# Reshaping a nanobody against a UBC core domain

The starting design is a 114-residue nanobody (VHH) facing a UBC core domain-containing protein from Penicillium.

Target: MAEGRIEKELNSVTRNPPSEYTATSEKDAFHWAVTMQAPIQTPYEGRALQLSVSFPEAYPFDAPKVAFTSRVYHLNVDAKGEIRLNTLQDKWAPNMNMHETLLSIHKLLIEPNPASPADSEIEKLWKSDREAYNRKAMDTVR

Starting nanobody: QVQLVESGGGLVQAEGSLRLSCLVSGDTFSLGLVGWYRQAPGKQREFVARILPDGKIKYADSVRGRFTISKDNSKKTLYLQMGSLQPEDTAVYYCRLASEYSYWGQGTQVTVSS

In silico complex, binder last:
Amino acid sequence: MAEGRIEKELNSVTRNPPSEYTATSEKDAFHWAVTMQAPIQTPYEGRALQLSVSFPEAYPFDAPKVAFTSRVYHLNVDAKGEIRLNTLQDKWAPNMNMHETLLSIHKLLIEPNPASPADSEIEKLWKSDREAYNRKAMDTVR
Amino acid sequence: QVQLVESGGGLVQAEGSLRLSCLVSGDTFSLGLVGWYRQAPGKQREFVARILPDGKIKYADSVRGRFTISKDNSKKTLYLQMGSLQPEDTAVYYCRLASEYSYWGQGTQVTVSS
């Protein structure tokens, strides 16, 4: 059940690749490695960001786990690379899919969400000194 | 319109028991995942127990052996029998239905006194 859905989703994005990312199976069908092209006009511009996806056995009823495996300094990303995005948490619904989820993450890099900060120190810097925040984001992703 | 209404929460002493109910309106009850989640003050909502459409059940490790999830498709009602309650079980308990969409109830407070 879950494996068949996951395979269909992977085939969909492999046959018609989006410009924002590429995805491949990793150690098995329940794990993807994702390379995301950082959006222009962000501190990450020009970088390829790495993410991991782990699907639960109850997929698509439960949300996938998605985390950056590259170092990313961002208002909505914690020190472990986990992403504070409500559609990965309370707002996940079975009619959603990984393509939409990865596009939402790409958009989150462009538009940080101050309602869902992942780290109090990053939040403080983002509010008090946006240039210093951007500089740290640029320096970290190297 | 899908609505979920929890009931059965309250104040109980440690080692006590409570039974939560969640009445679900709408036709998709038997087609989706149904489950219980909880949120203690200052924490993120966490998984407690769920039933898949095929009947497969899963519990969080912290409640295994103490809580029992069940459902009655004819009454469109999800249940959570909570036994051996501890102060750490204090939280707002939410019912969830995940079919095409995810639906949540408003929550019912469970408070376990020491």

Numbering runs sequentially along each chain, without an antibody scheme. All structures and outcomes here come from computation, and none from measurement.

The nanobody sits against two target loops. At one, its Leu33 (CDR1) and Pro53 (CDR2) rest on target Phe61, while Arg96 (CDR3) hydrogen-bonds to that residue's backbone and forms a salt bridge with target Asp62. At the other, CDR3 residues Ala98, Glu100, Tyr101 and Ser102 line the target's Trp92 to Asn95 stretch, with Glu100 and target Asn95 hydrogen-bonded backbone to backbone.

Each step alters the template, the best design so far, and only an improvement is carried forward. Replaced residues always belong to the nanobody.

## Step 1: Ser99Pro

Problem: Ser99 in CDR3 grazes target Phe61 and Pro94. Compared with the template, does Ser99Pro improve predicted binding?

Solution: No, predicted binding declines, and the model cannot place the nanobody reliably. Proline restricts the backbone and removes its amide hydrogen, which may distort CDR3.

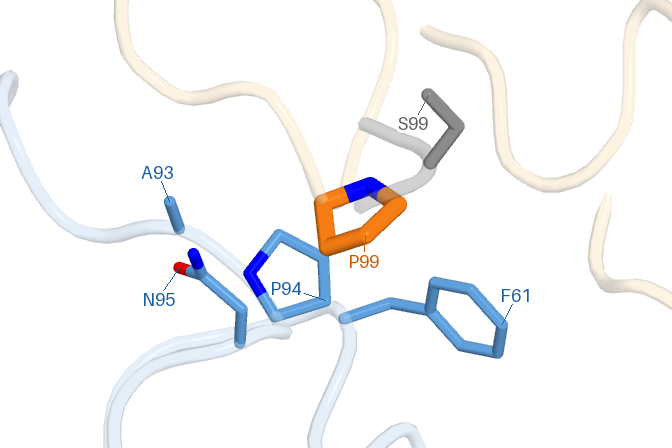
Ser99Pro, overlaid on the template's pose, near target Phe61, Pro94 and Asn95, with the old side chain gray, the new one orange and target residues blue. Each close-up shows one of several predicted models, with close polar atoms joined by dashes; the text counts only contacts that most of the models share.

## Step 2: Leu33Tyr

Problem: Leu33 in CDR1 lies against target Phe61. Is Leu33Tyr predicted to be a stronger binder than the template?

Solution: Yes, stronger, and it becomes the template. Tyr33 keeps the Phe61 contact and adds a hydrogen bond to target Asp62. A flat ring with a polar tip probably suits this pairing of aromatic and acidic neighbours.

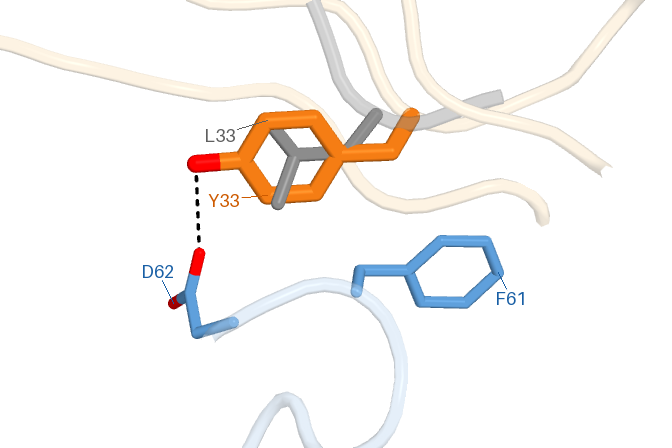
Leu33Tyr with target Phe61 and Asp62.

## Step 3: Ser102Gly

Problem: Ser102 in CDR3 hydrogen-bonds to the backbone of target Trp92 and nestles against target Ala93. Is the predicted effect of Ser102Gly on affinity positive, negative or null?

Solution: Strongly negative, with no dependable binding position. Glycine has no side chain to bond or pack with, and it may also loosen the loop.

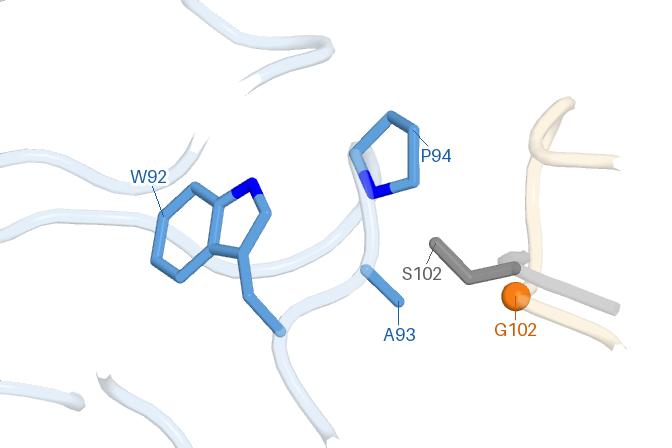
Ser102Gly with target Trp92, Ala93 and Pro94.

## Step 4: Tyr101Ile/Ser102Asn

Problem: In CDR3, Tyr101 leans on target Asn95, and Ser102 holds target Trp92 and Ala93. Does Tyr101Ile/Ser102Asn cost any predicted binding?

Solution: No, it gains, and the pair enters the template. Ile101 only brushes target Pro94 and Asn95, while Asn102 keeps the Trp92 backbone bond without the Ala93 packing. Elsewhere, nanobody Arg50 gains a salt bridge to target Glu57, Tyr33 loses its bond to target Asp62, and Ala98 eases off target Pro94. The nanobody seems to settle differently, and neither replacement can be credited alone.

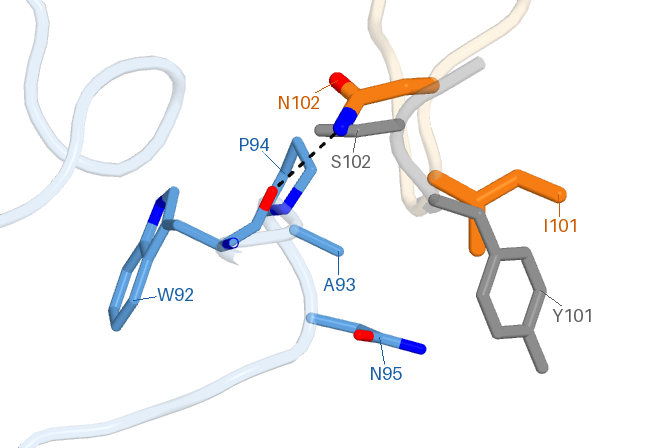
Tyr101Ile/Ser102Asn with target Trp92, Ala93, Pro94 and Asn95.

## Step 5: Pro53Ile

Problem: Pro53 in CDR2 presses on target Phe61. True or false: Pro53Ile weakens predicted binding.

Solution: True, it becomes much weaker, and the docking is uncertain. Isoleucine is also hydrophobic, so proline's compact ring or its hold on the loop's shape is probably what matters.

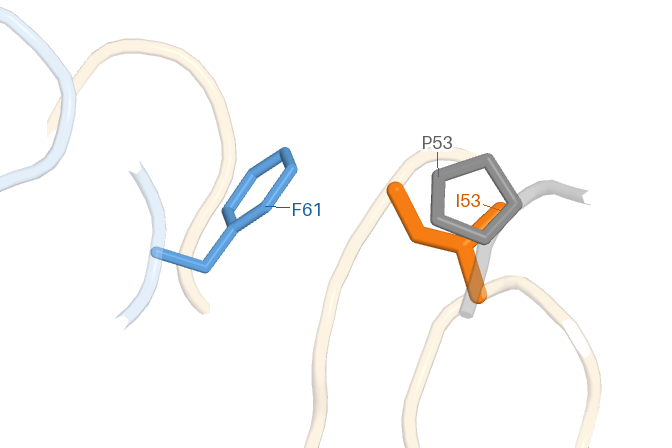
Pro53Ile with target Phe61.

## Step 6: Ile101Arg

Problem: Ile101 in CDR3 lightly touches target Pro94 and Asn95. Does Ile101Arg leave the target more firmly bound in the model?

Solution: No, less firmly. Arg101 merely skims Pro94, and a salt bridge between nanobody Lys56 and target Glu57 disappears. The new charge finds no partner on this uncharged stretch, which may explain the decline.

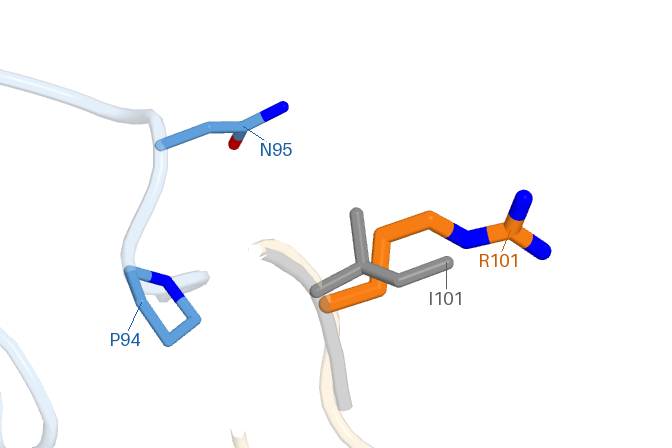
Ile101Arg with target Pro94 and Asn95.

## Step 7: Tyr33Trp

Problem: Tyr33 in CDR1 rests on target Phe61. Does Tyr33Trp improve computed binding over the template?

Solution: No, it falls sharply, and no trustworthy placement emerges. Being aromatic is apparently not enough, and tryptophan's double ring may be too wide for the space.

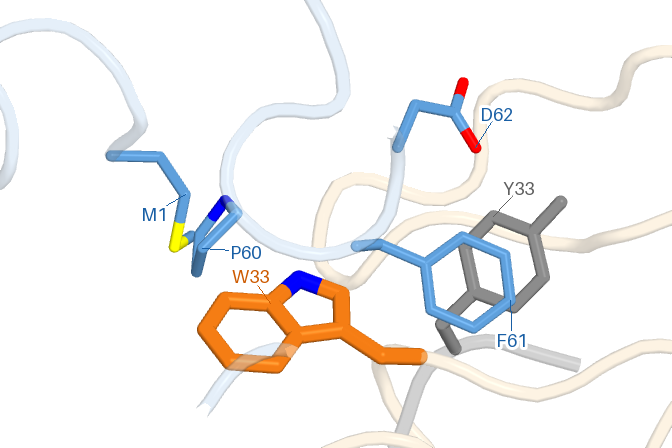
Tyr33Trp with target Met1, Pro60, Phe61 and Asp62.

## Step 8: Arg96Ser

Problem: Arg96 in CDR3 bonds to the backbone of target Phe61 and pairs with target Asp62. Is Arg96Ser expected to be a stronger binder?

Solution: No, far weaker, with its position on the target unresolved. Short, neutral serine cannot form the salt bridge and probably cannot reach the Phe61 backbone.

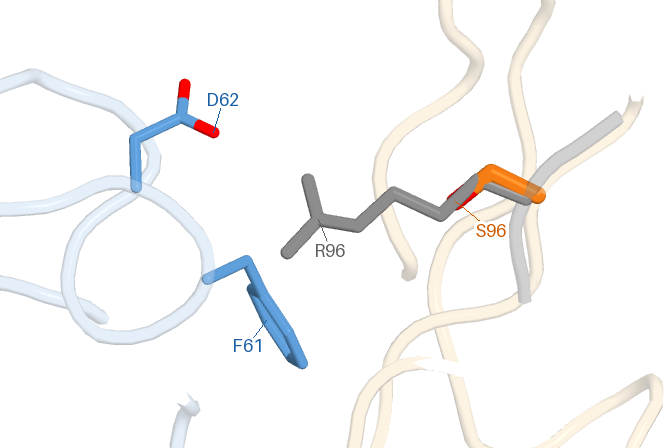
Arg96Ser, overlaid on the template's pose, with target Phe61 and Asp62.

## Step 9: Tyr33Val

Problem: The template's Tyr33 packs against target Phe61. Is the modelled effect of Tyr33Val on affinity positive, negative or null?

Solution: Heavily negative, and the complex has no reliable arrangement. Valine is shorter than both tyrosine and the original leucine, so it likely leaves a gap beside Phe61.

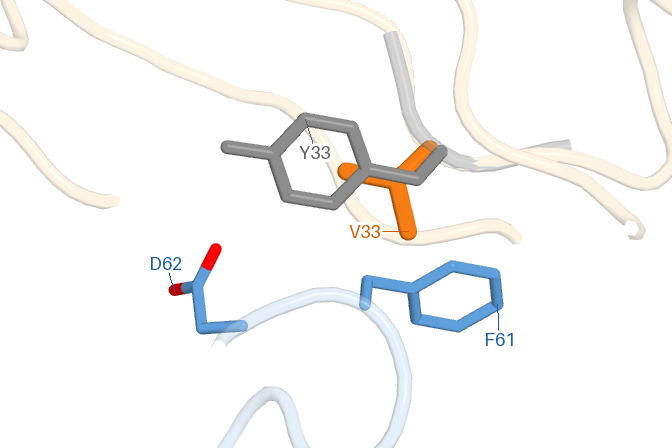
Tyr33Val, overlaid on the template's pose, with target Phe61 and Asp62.

## Step 10: Asp54Tyr

Problem: Asp54 in CDR2 makes no lasting contact with the target. Does Asp54Tyr cost anything in predicted binding?

Solution: Yes, a great deal is lost. Yet Tyr54 packs against target Met1, and nanobody Tyr33 regains its hydrogen bond to target Asp62. The contacts do not explain this result, and added contacts need not mean a better design.

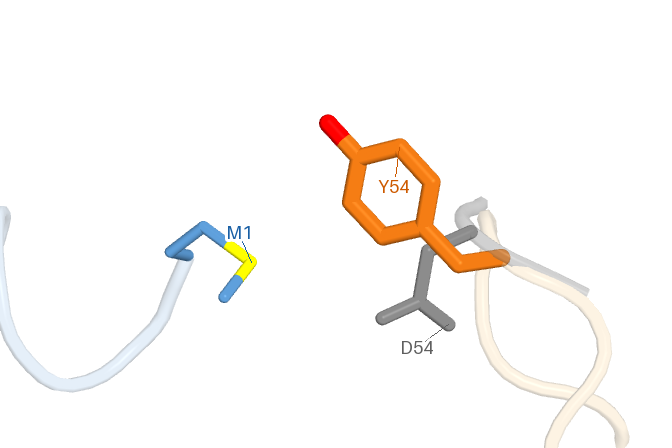
Asp54Tyr with target Met1.

## Step 11: Tyr33Pro

Problem: Tyr33 supplies CDR1's contact with target Phe61. True or false: Tyr33Pro makes the nanobody a weaker predicted binder.

Solution: True, much weaker, and the model settles on no clear fit. Proline lacks tyrosine's reach and may also strain the backbone here.

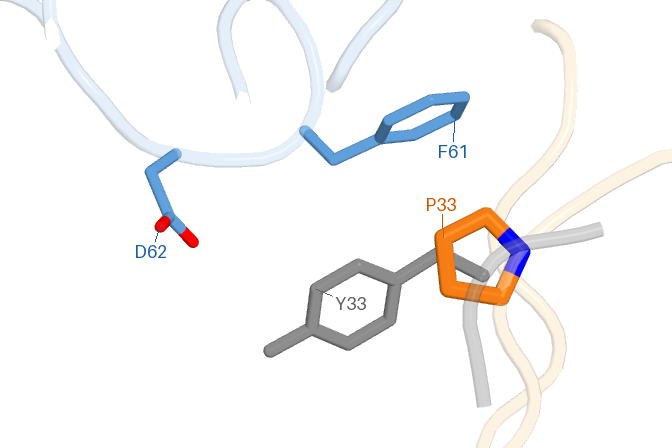
Tyr33Pro with target Phe61 and Asp62.

## Step 12: Ser99Val

Problem: Ser99 in CDR3 just reaches target Phe61 and Pro94. Is Ser99Val predicted to hold the target more firmly than the template does?

Solution: Yes, more firmly, and Val99 joins the template. It touches the same residues just as lightly, so contacts do not account for the gain. Valine may suit these nonpolar neighbours, or steady the loop without proline's backbone constraints.

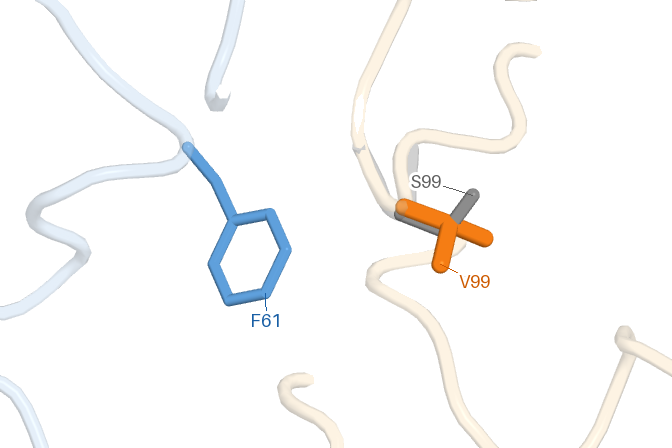
Ser99Val with target Phe61.

## Step 13: Arg96Pro/Asn102Ala

Problem: In CDR3, Arg96 engages target Phe61 and Asp62, while Asn102 bonds to the backbone of target Trp92. Does Arg96Pro/Asn102Ala improve predicted binding?

Solution: No, it drops steeply, leaving the docking in doubt. Neither new side chain can hydrogen-bond, so anchors on both target loops are probably lost. Their shares of the damage cannot be separated.

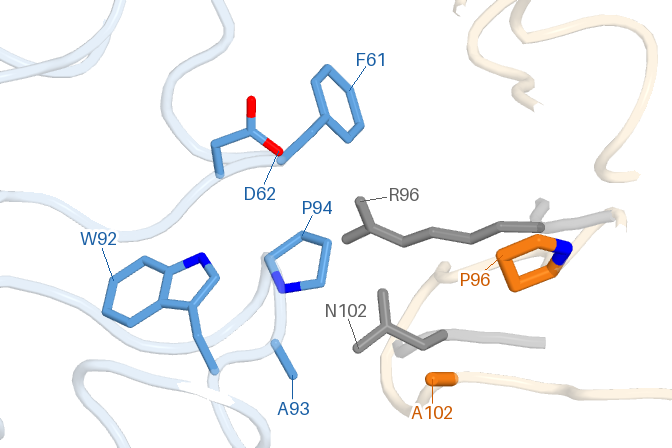
Arg96Pro/Asn102Ala, overlaid on the template's pose, with target Phe61, Asp62, Trp92, Ala93 and Pro94.

## Step 14: Ile101Pro

Problem: Ile101 in CDR3 now grazes target Ala93, Pro94 and Asn95. Is Ile101Pro a stronger binder in the model?

Solution: No, far weaker, with no convincing placement. There is little side-chain contact to lose, so proline more likely disturbs the backbone between nanobody Glu100 and Asn102, both of which hydrogen-bond to the target.

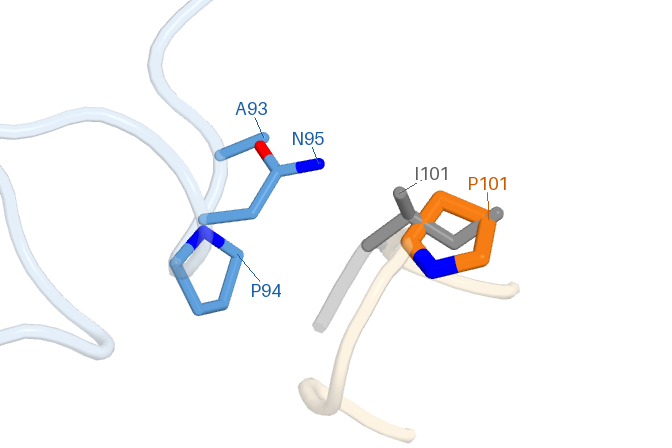
Ile101Pro, overlaid on the template's pose, with target Ala93, Pro94 and Asn95.

## Step 15: Tyr33Phe/Leu52Gly

Problem: Tyr33 in CDR1 lies on target Phe61, and Leu52 in CDR2 on target Ala58. Is the predicted effect of Tyr33Phe/Leu52Gly positive, negative or null?

Solution: Strongly negative, and the binding position is uncertain. Phenylalanine keeps the ring but drops the hydroxyl, while glycine removes the side chain covering Ala58. Either or both could be responsible.

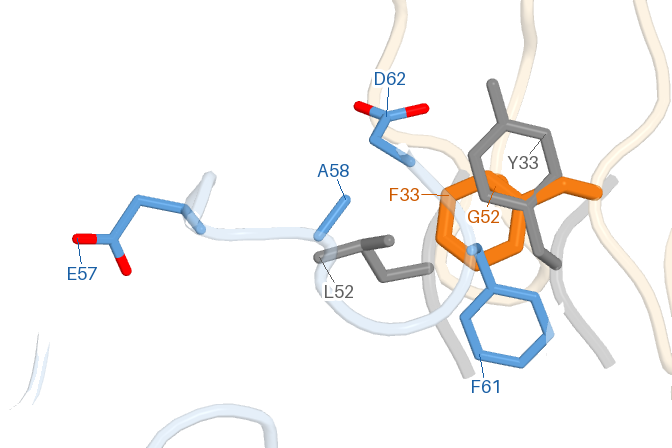
Tyr33Phe/Leu52Gly with target Glu57, Ala58, Phe61 and Asp62.

## Step 16: Ile101Tyr/Asn102Tyr

Problem: In CDR3, Ile101 skims target Ala93 to Asn95, and Asn102 bonds to the target's Trp92 backbone. Does Ile101Tyr/Asn102Tyr cost any computed binding?

Solution: Yes, the loss is large, and no dependable fit remains. The starting design accommodates Tyr101, which makes crowding by Tyr102 the likelier cause, though this pair cannot establish it.

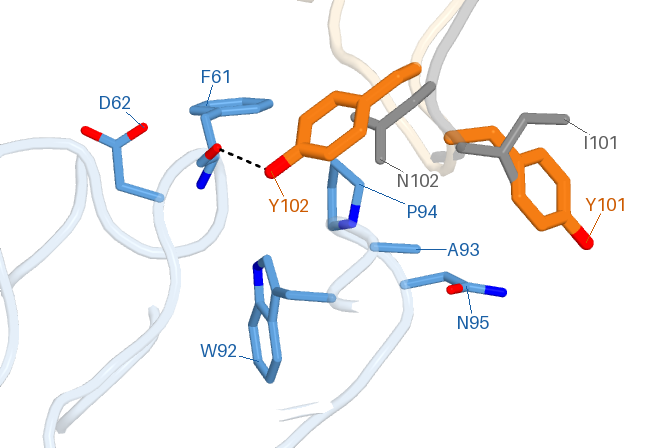
Ile101Tyr/Asn102Tyr with target Phe61, Asp62 and Trp92 to Asn95.

## Step 17: Asn102Arg

Problem: Asn102 ties CDR3 to the backbone of target Trp92. True or false: Asn102Arg weakens predicted binding.

Solution: True, greatly, and the model cannot seat the nanobody with confidence. Arginine can donate hydrogen bonds, but is probably too long for a spot that serine and asparagine fit.

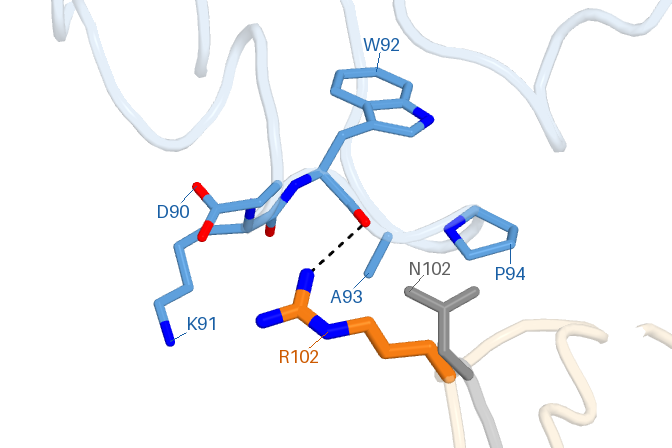
Asn102Arg with target Asp90 to Pro94.

## Step 18: Ala98Asn

Problem: Ala98 in CDR3 makes slight contact with target Phe61 and Pro94. Is the target expected to be more firmly bound with Ala98Asn?

Solution: No, much less firmly, and no reliable arrangement is found. A larger, polar side chain may fit poorly between these nonpolar rings.

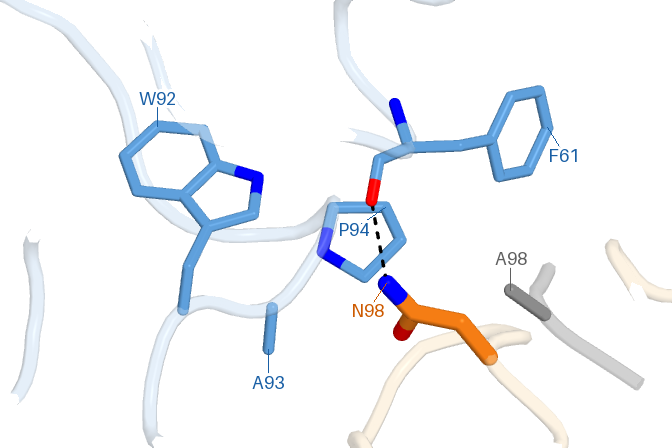
Ala98Asn with target Phe61, Trp92, Ala93 and Pro94.

## The resulting design

The best design overall is the template from step 12, carrying Leu33Tyr/Ser99Val/Tyr101Ile/Ser102Asn. Its predicted binding is far better than the starting design's, and its interface is modelled with confidence.

Final nanobody: QVQLVESGGGLVQAEGSLRLSCLVSGDTFSLGYVGWYRQAPGKQREFVARILPDGKIKYADSVRGRFTISKDNSKKTLYLQMGSLQPEDTAVYYCRLAVEINYWGQGTQVTVSS

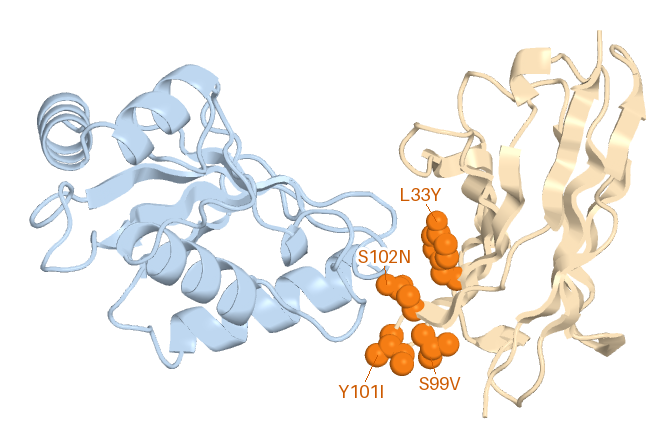
The whole final complex, with the target pale blue, the nanobody pale orange and side chains that differ from the start as orange spheres.

## What this target wants

At the target's Glu57 to Asp62 loop, the predictions favor close nonpolar packing flanked by positive charges. Nanobody Tyr33 and Pro53 cover target Phe61, and Arg96 bonds to its backbone while pairing with target Asp62. Nanobody Leu52 meets target Ala58 and Arg50 pairs with target Glu57, though neither is tested alone.

At the target's Trp92 to Asn95 loop, they favor hydrogen bonds to the backbone, made by the nanobody's Glu100 main chain and a short polar residue at 102, asparagine or serine. Modest nonpolar side chains suit the nanobody positions nearby: alanine at 98, valine at 99 and isoleucine at 101.

In the nanobody, the predictions argue against proline at 33, 99 or 101, tryptophan or valine at 33, glycine at 102, and arginine at 101 or 102. They also disfavor shortening Arg96 or swapping Pro53 for isoleucine. Even residues with little or no target contact call for care, since Ala98Asn and Asp54Tyr both sharply reduce predicted binding.